Interviewer: How does a helical minibinder grip a site made largely of loops, where aromatic rings sit among polar and charged groups? The target is the anti-Pycsar protein Apyc1 from Spirochaetales: MKTRPFISNIELTNDGKLSLFFIGTGNAFTKTSFQTNLLLVKGKEHLLIDCGTLCSYAFENLYNGKITDIRNLLLTHPHADHIGGVEEMALAGKYITKQKINLIINDEFKKLLWNQSLRGGIQYSEEGKMTFEDYFNQLKPKQILKKPFEMYEIDAFGMNLKLFRTRHVCTKRDSLKNSQISYGLIIDDKVLFTADTQYNPTQLKFLLDKYKNIEVIFHDCDIKGFSRGVHAAYDELNLLPAEIRAKTYLCHYSEAVNTIDALVDGFAGLAKHWVYYDFD

The starting binder has 90 residues: SRSDEREYARMARQIDEAERKLRRVAERSTDSLVRAVAHFLLGSAQIVREFLQEDERASRAGSSRPRASLEDIRLMLANLRRPTAKAARQ

This is the structural model for those sequences.
């Protein structure tokens, strides 16, 4: 992995390498940065991973881009810092660009997203009652694993994407069965992006053993650990083996990030905005 | 060279000036989004400083090409300073 600076305009194309760009690195409640949403670029293709409540603003006002140029989307889970801008994208696709959003989503999450998150805002129109298919083209990943946790795979936009079910917000006991729908990603077998997850070293070790070419981990981190029931705490991540910490960048963090020294604790660092993470 | 050393020093002072302005905006603005942008740009200022310091170290060592040229870093600094001035006026 090499890092390259953001210069003046956000790039939606490149020379063919996989590039990752954080729209923001903050958590759901950040008042001092922007939410963790991730832009992938490879050759002539792009894919936005999550579009939170502030994503469109950040994209246009901080990165000199146009949200209407984003055609391809993957959503990790239905919290507002990950989907809060999706209504804007859907409406802009329908009424401004006249092009549906290409959405990587399985059937279970599609049903939840439409019926619980979007329908109230965008089902009604002057043309009648709209459906999910009026706004989105579903790109459906194939299930490749059921146990010990669900995984899905798709080749899209010049990238290989594996989705793995994470343990995030649980309604009863901490278990994948009781968790809100939430997915992390493995990208081109090189990058593991957890999205939102409790600390789950067993799952992480399973994935790293199965996918030995993973170079970098971007891991959800609750710095103070006050929300360890839904996010991996920094002190929990410090229990990971040194070889795993050395590949790990922290993301989805609060302003309390200034109270730690990730490098001293053996992590690769913090995920940063204004930086492209380039992979050969 | 001496001209390169003066350029590094000038750009470091411009980063410091931007940071001072941004801290004032973050402390004094009554608009929560303006404060969030100011904090974001403080993070951006640290990133510009890291690229500048890397370029300076590579230049002194006569070693491998840095990740960004001085011209790239100058453009990054302009993109830091312009929104900093806008935020300070609001």
């Amino acid at each position: 992995m090499k890092t390259r600076p953001f210069i003046s305009n956000i790039e939606l194309t490149n020379d063919g390498k996989l590039s990752l760009f954080f729209i923001g690195t903050g958590n759901a409640f950040t008042k001092t940065s922007f939410q963790t949403n991730l832009l992938l670029v490879k050759g002539k293709e792009h894919l936005l991973i999550d579009c939170g409540t502030l994503c469109s603003y950040a994209f246009e006002n901080l990165y000199n881009g146009k949200i209407t140029d984003i055609r391809n989307l993957l959503l990790t889970h239905p919290h507002a810092d990950h989907i809060g801008g999706v209504e804007e994208m859907a409406l802009a696709g329908k009424y401004i660009t006249k092009q549906k959003i290409n959405l990587i989503i399985n059937d279970e999450f599609k049903k939840l997203l439409w019926n619980q998150s979007l329908r109230g805002g965008i089902q009604y129109s002057e043309e009648g009652k709209m459906t999910f298919e009026d706004y989105f083209n579903q790109l459906k990943p194939k299930q490749i694993l059921k146990k010990p946790f669900e995984m899905y795979e798709i080749d899209a936009f010049g990238m290989n994407l594996k989705l793995f079910r994470t343990r995030h917000v649980c309604t009863k006991r901490d278990s994948l069965k009781n968790s809100q729908i939430s997915y992390g990603l493995i990208i081109d077998d090189k990058v593991l992006f957890t999205a939102d997850t409790q600390y789950n070293p067993t799952q992480l070790k399973f994935l790293l053993d199965k996918y030995k070419n993973i170079e970098v981990i971007f891991h959800d981190c609750d710095i103070k650990g006050f929300s360890r029931g839904v996010h991996a705490a920094y002190d929990e991540l410090n229990l990971l083996p040194a070889e795993i910490r050395a590949k790990t960048y922290l993301c989805h963090y609060s302003e309390a990030v200034n109270t730690i020294d990730a490098l001293v604790d053996g992590f690769a660092g913090l995920a940063k905005h204004w930086v492209y993470y380039d992979f050969d | 060279s001496r001209s390169d050393e003066r350029e590094y020093a000038r750009m470091a002072r411009q980063i410091d000036e931007a940071e001072r302005k941004l801290r004032r905006v973050a402390e004094r603005s009554t608009d929560s989004l303006v404060r969030a942008v100011a904090h974001f740009l403080l993070g951006s200022a640290q990133i510009v400083r890291e690229f500048l310091q890397e370029d300076e170290r590579a230049s002194r060592a006569g070693s491998s090409r840095p990740r960004a040229s001085l011209e790239d870093i100058r453009l990054m600094l302009a993109n830091l300073r312009r929104p900093t001035a806008k935020a300070a006026r609001q």

Designer: It has to cover greasy surfaces while satisfying the polar groups beside them, here mainly using helices 2 and 3. All the structures and outcomes we discuss are computed, not measured. Each mutant is compared with the baseline, the best design so far.

Interviewer: Is a gain, a loss or no change predicted from binder edit F40→L?

Designer: A large loss. In helix 2, F40 packs against the target's F34, L62, Y63, H273 and W274. Leucine no longer reaches Y63 or W274, and the binder's S44 loses its backbone hydrogen bond to target H273. A flat ring probably fits this aromatic patch better.

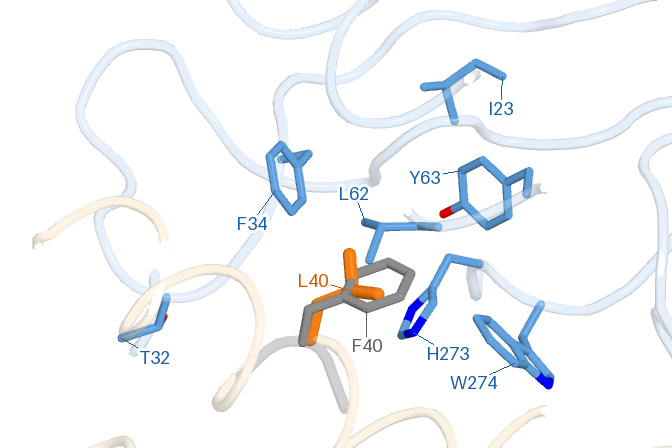
F40→L near target F34, L62, Y63, H273 and W274, with the old side chain gray, the new one orange and target residues blue. Dashes in these pictures mark polar contacts in a single prediction; only those that persist from model to model count as bonds in the text.

Interviewer: Does N79→V make a better or a worse binder in the prediction?

Designer: A worse one. N79, in helix 3, hydrogen-bonds to the backbone of target I7. Valine touches target S8 and W274, but its side chain cannot make that bond, and the added packing apparently fails to compensate.

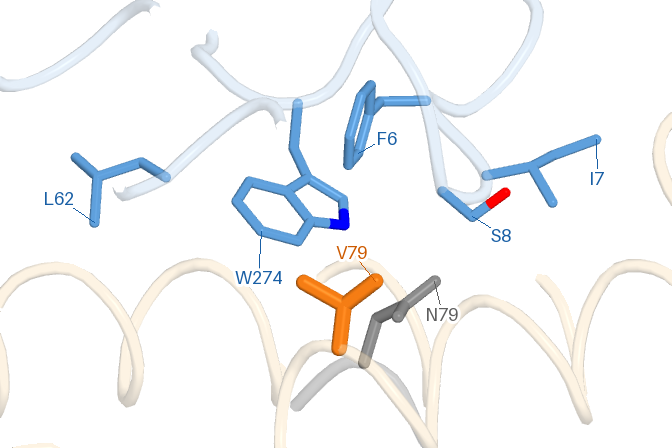
N79→V near target I7, S8 and W274.

Interviewer: Up, down or flat: where does S44→W send predicted binding?

Designer: Far down. This helix 2 serine hydrogen-bonds to target H273. Tryptophan packs against target F6 and W274, but the serine's bonds vanish, as does the backbone bond from binder F40 to H273. The bulk probably disturbs a close fit.

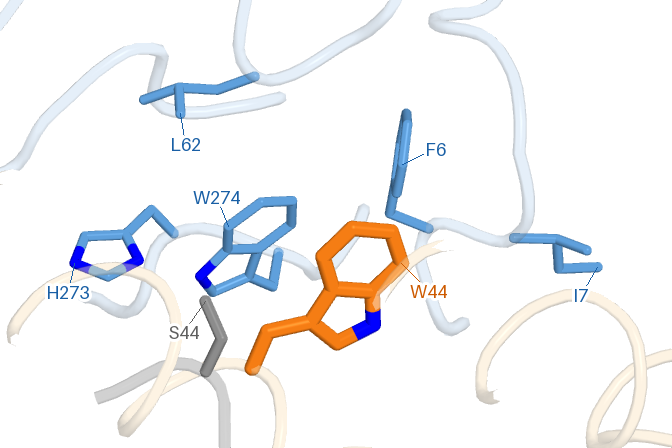
S44→W near target F6, H273 and W274.

Interviewer: How would you describe the expected impact of E50→V?

Designer: Strongly negative, most likely. E50, in helix 2, forms a salt bridge with target K272. Valine is short and uncharged and finds no lasting contact, which suggests the charge pair matters.

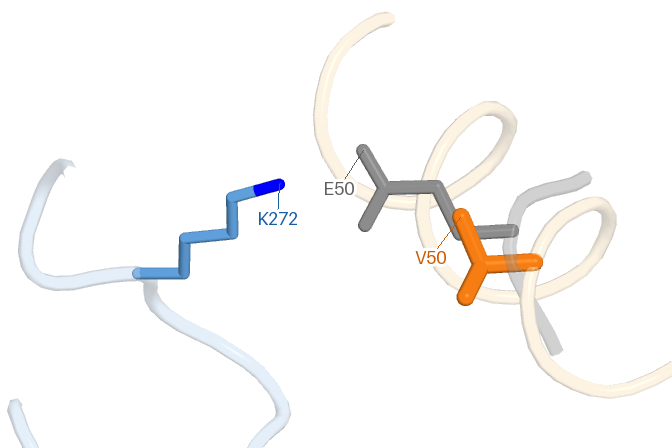
E50→V near target K272.

Interviewer: Gain, loss or no change from F51→Y?

Designer: A predicted loss. Either ring lies against target P5 from helix 2, so the contacts don't explain the difference.

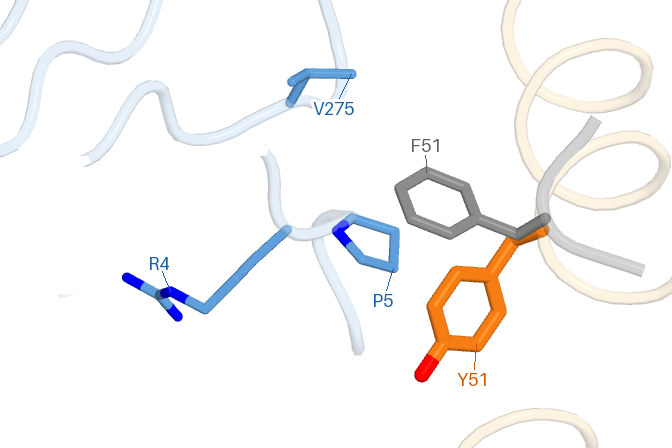
F51→Y near target R4, P5 and V275.

Interviewer: Would A36→L give a better or a worse binder?

Designer: A better one, by prediction. The helix 2 alanine only grazes target K31, T32 and F34. Leucine settles against them and S33, probably filling space that a methyl group leaves empty. This mutant becomes the baseline.

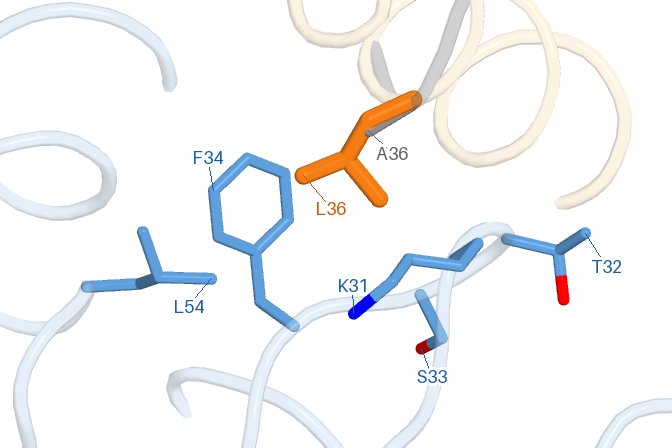
A36→L near target K31, T32, S33 and F34.

Interviewer: Up, down or flat for Q46→E?

Designer: Predicted binding is flat. Neither side chain at this helix 2 position keeps contact with the target, so the new charge has no evident partner there. The baseline keeps glutamine.

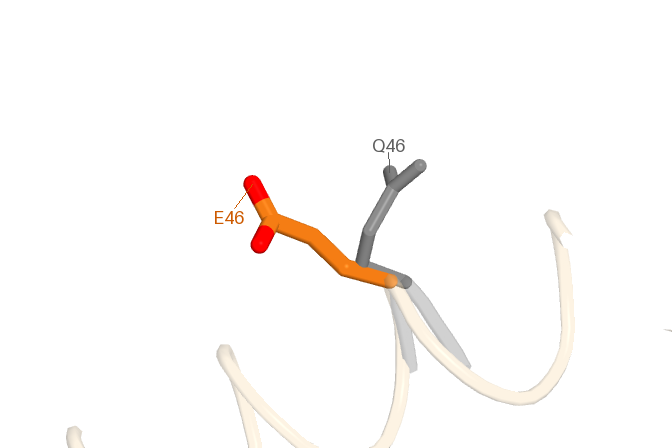
Q46→E, with no target residue close enough to draw.

Interviewer: What impact do you expect from I47→V?

Designer: Positive, most likely. In the baseline, this helix 2 isoleucine touches target K272 and H273. Valine touches K272, W274 and V275, and binder F51 now reaches target T3. The shorter side chain may let the helix sit more snugly. The edit joins L36 in the baseline.

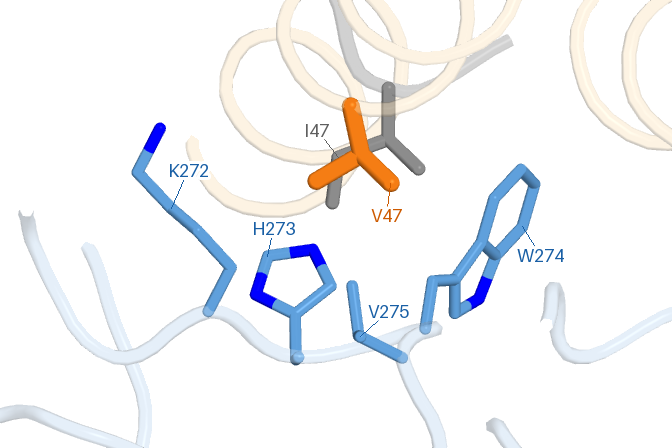
I47→V near target K272, H273, W274 and V275.

Interviewer: Does F40→H bring a gain, a loss or no change?

Designer: Essentially no predicted change. Histidine keeps phenylalanine's packing against target F34, L62 and H273, and adds side-chain hydrogen bonds to Y63 and H273. Both rings engage Y63 where leucine does not, which may explain why this swap is tolerated. F40 stays.

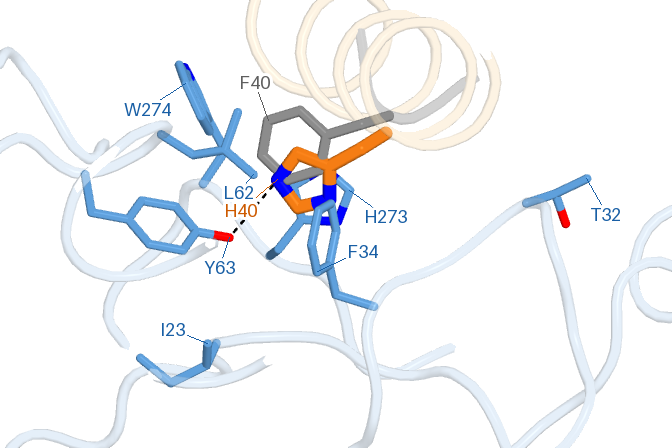
F40→H near target F34, L62, Y63 and H273.

Interviewer: Better or worse with H39→E?

Designer: A worse binder is predicted. Both residues rest against target T32 from helix 2, so the contacts offer no explanation. The negative charge may be unwelcome.

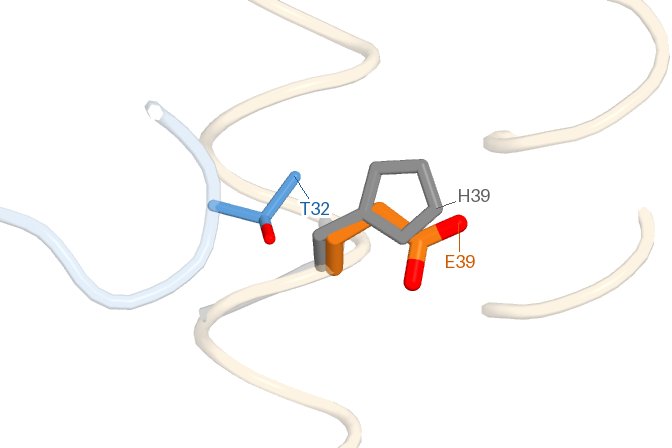
H39→E near target T32.

Interviewer: And H39→N: up, down or flat?

Designer: Flat, as modelled. Neutral asparagine preserves the contact with target T32, which fits the idea that glutamate's charge, rather than the missing ring, is the trouble. The baseline retains H39.

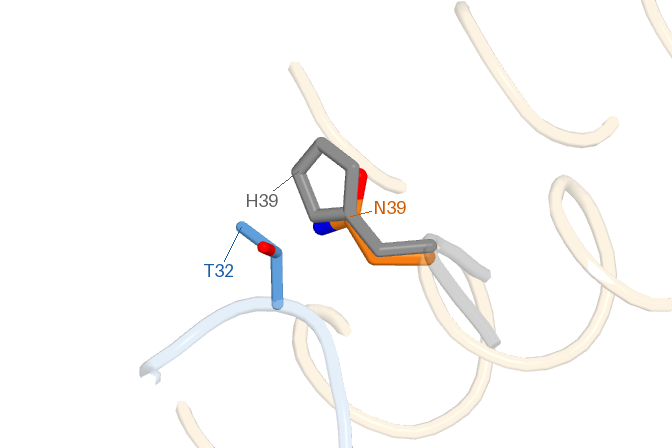
H39→N near target T32.

Interviewer: How would you describe the predicted impact of A9→R?

Designer: Negligible, most likely. This position is in helix 1, and neither alanine nor arginine holds any contact with the target. The edit is not kept.

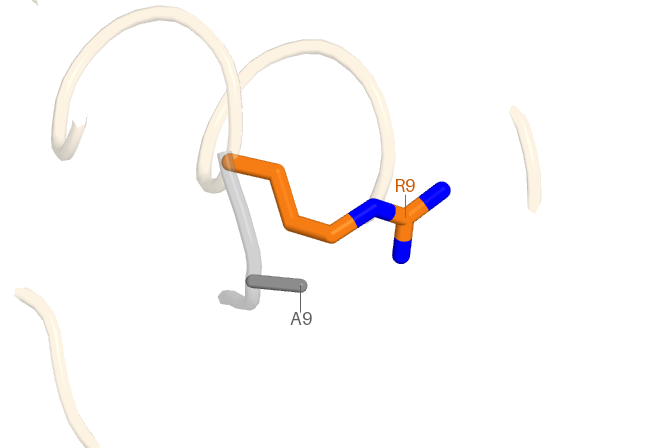
A9→R, with no target residue close enough to draw.

Interviewer: Gain, loss or no change from L80→Y?

Designer: A large predicted loss. L80 packs against target W274 from helix 3. Tyrosine may be too bulky, but the mutant's placement is too uncertain to say what it touches.

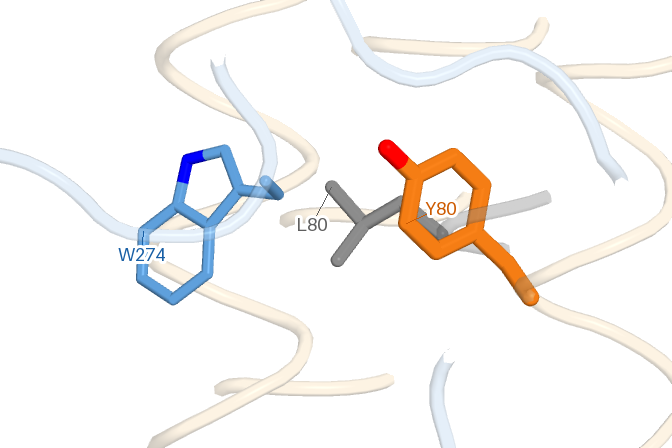
L80→Y near target W274.

Interviewer: Is the binder expected to be better or worse with S44→N?

Designer: Far worse. Asparagine still touches target W274 but, like tryptophan, loses serine's hydrogen bonds to H273 and the backbone bond from binder F40. Polarity alone seems insufficient: the position appears to need serine's small size and well-placed hydroxyl.

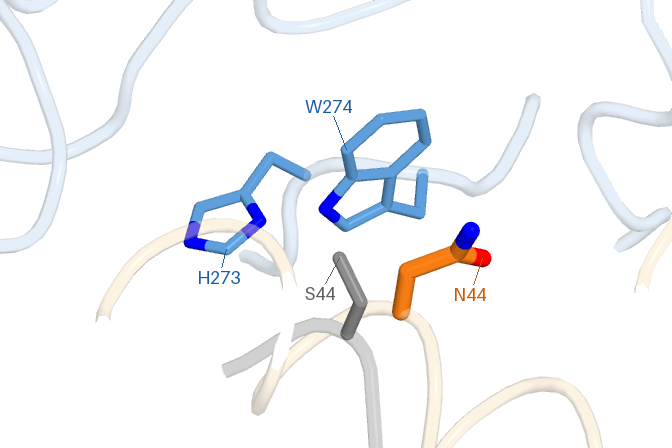
S44→N near target H273 and W274.

Interviewer: Which design comes out best overall?

Designer: The one carrying A36→L and I47→V. It is predicted to bind better than the start, with a confidently modelled interface: SRSDEREYARMARQIDEAERKLRRVAERSTDSLVRLVAHFLLGSAQVVREFLQEDERASRAGSSRPRASLEDIRLMLANLRRPTAKAARQ

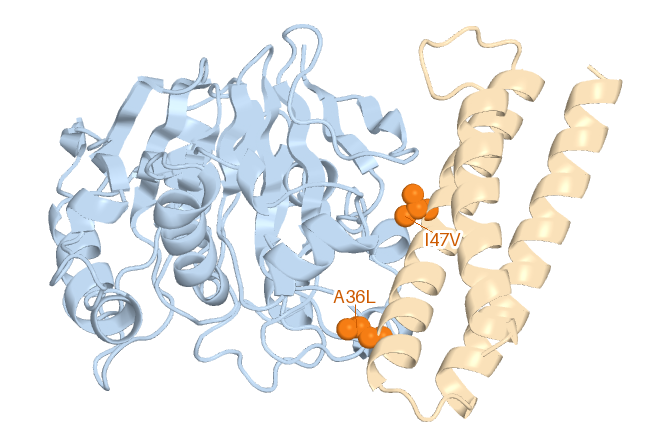
The final complex, with the target pale blue, the binder pale orange and side chains that differ from the start as orange spheres.

Interviewer: What does this target want from a binder?

Designer: The predictions favor a helix 2 that fits closely along the target's loops. That means leucine at binder position 36 against target T32 to F34, a phenylalanine or histidine ring at 40 reaching Y63, serine at 44 bonding to H273, compact valine at 47, glutamate at 50 pairing with K272, and phenylalanine at 51 over P5. From helix 3, they favor asparagine at 79 for the backbone of target I7 and leucine at 80 against W274.

They argue against leucine at 40, larger side chains at 44, glutamate at 39 and tyrosine at 51 or 80. Extra bulk appears to help where there is room, as at 36, while trading hydrogen bonds or the salt bridge for a greasy side chain is predicted to weaken binding.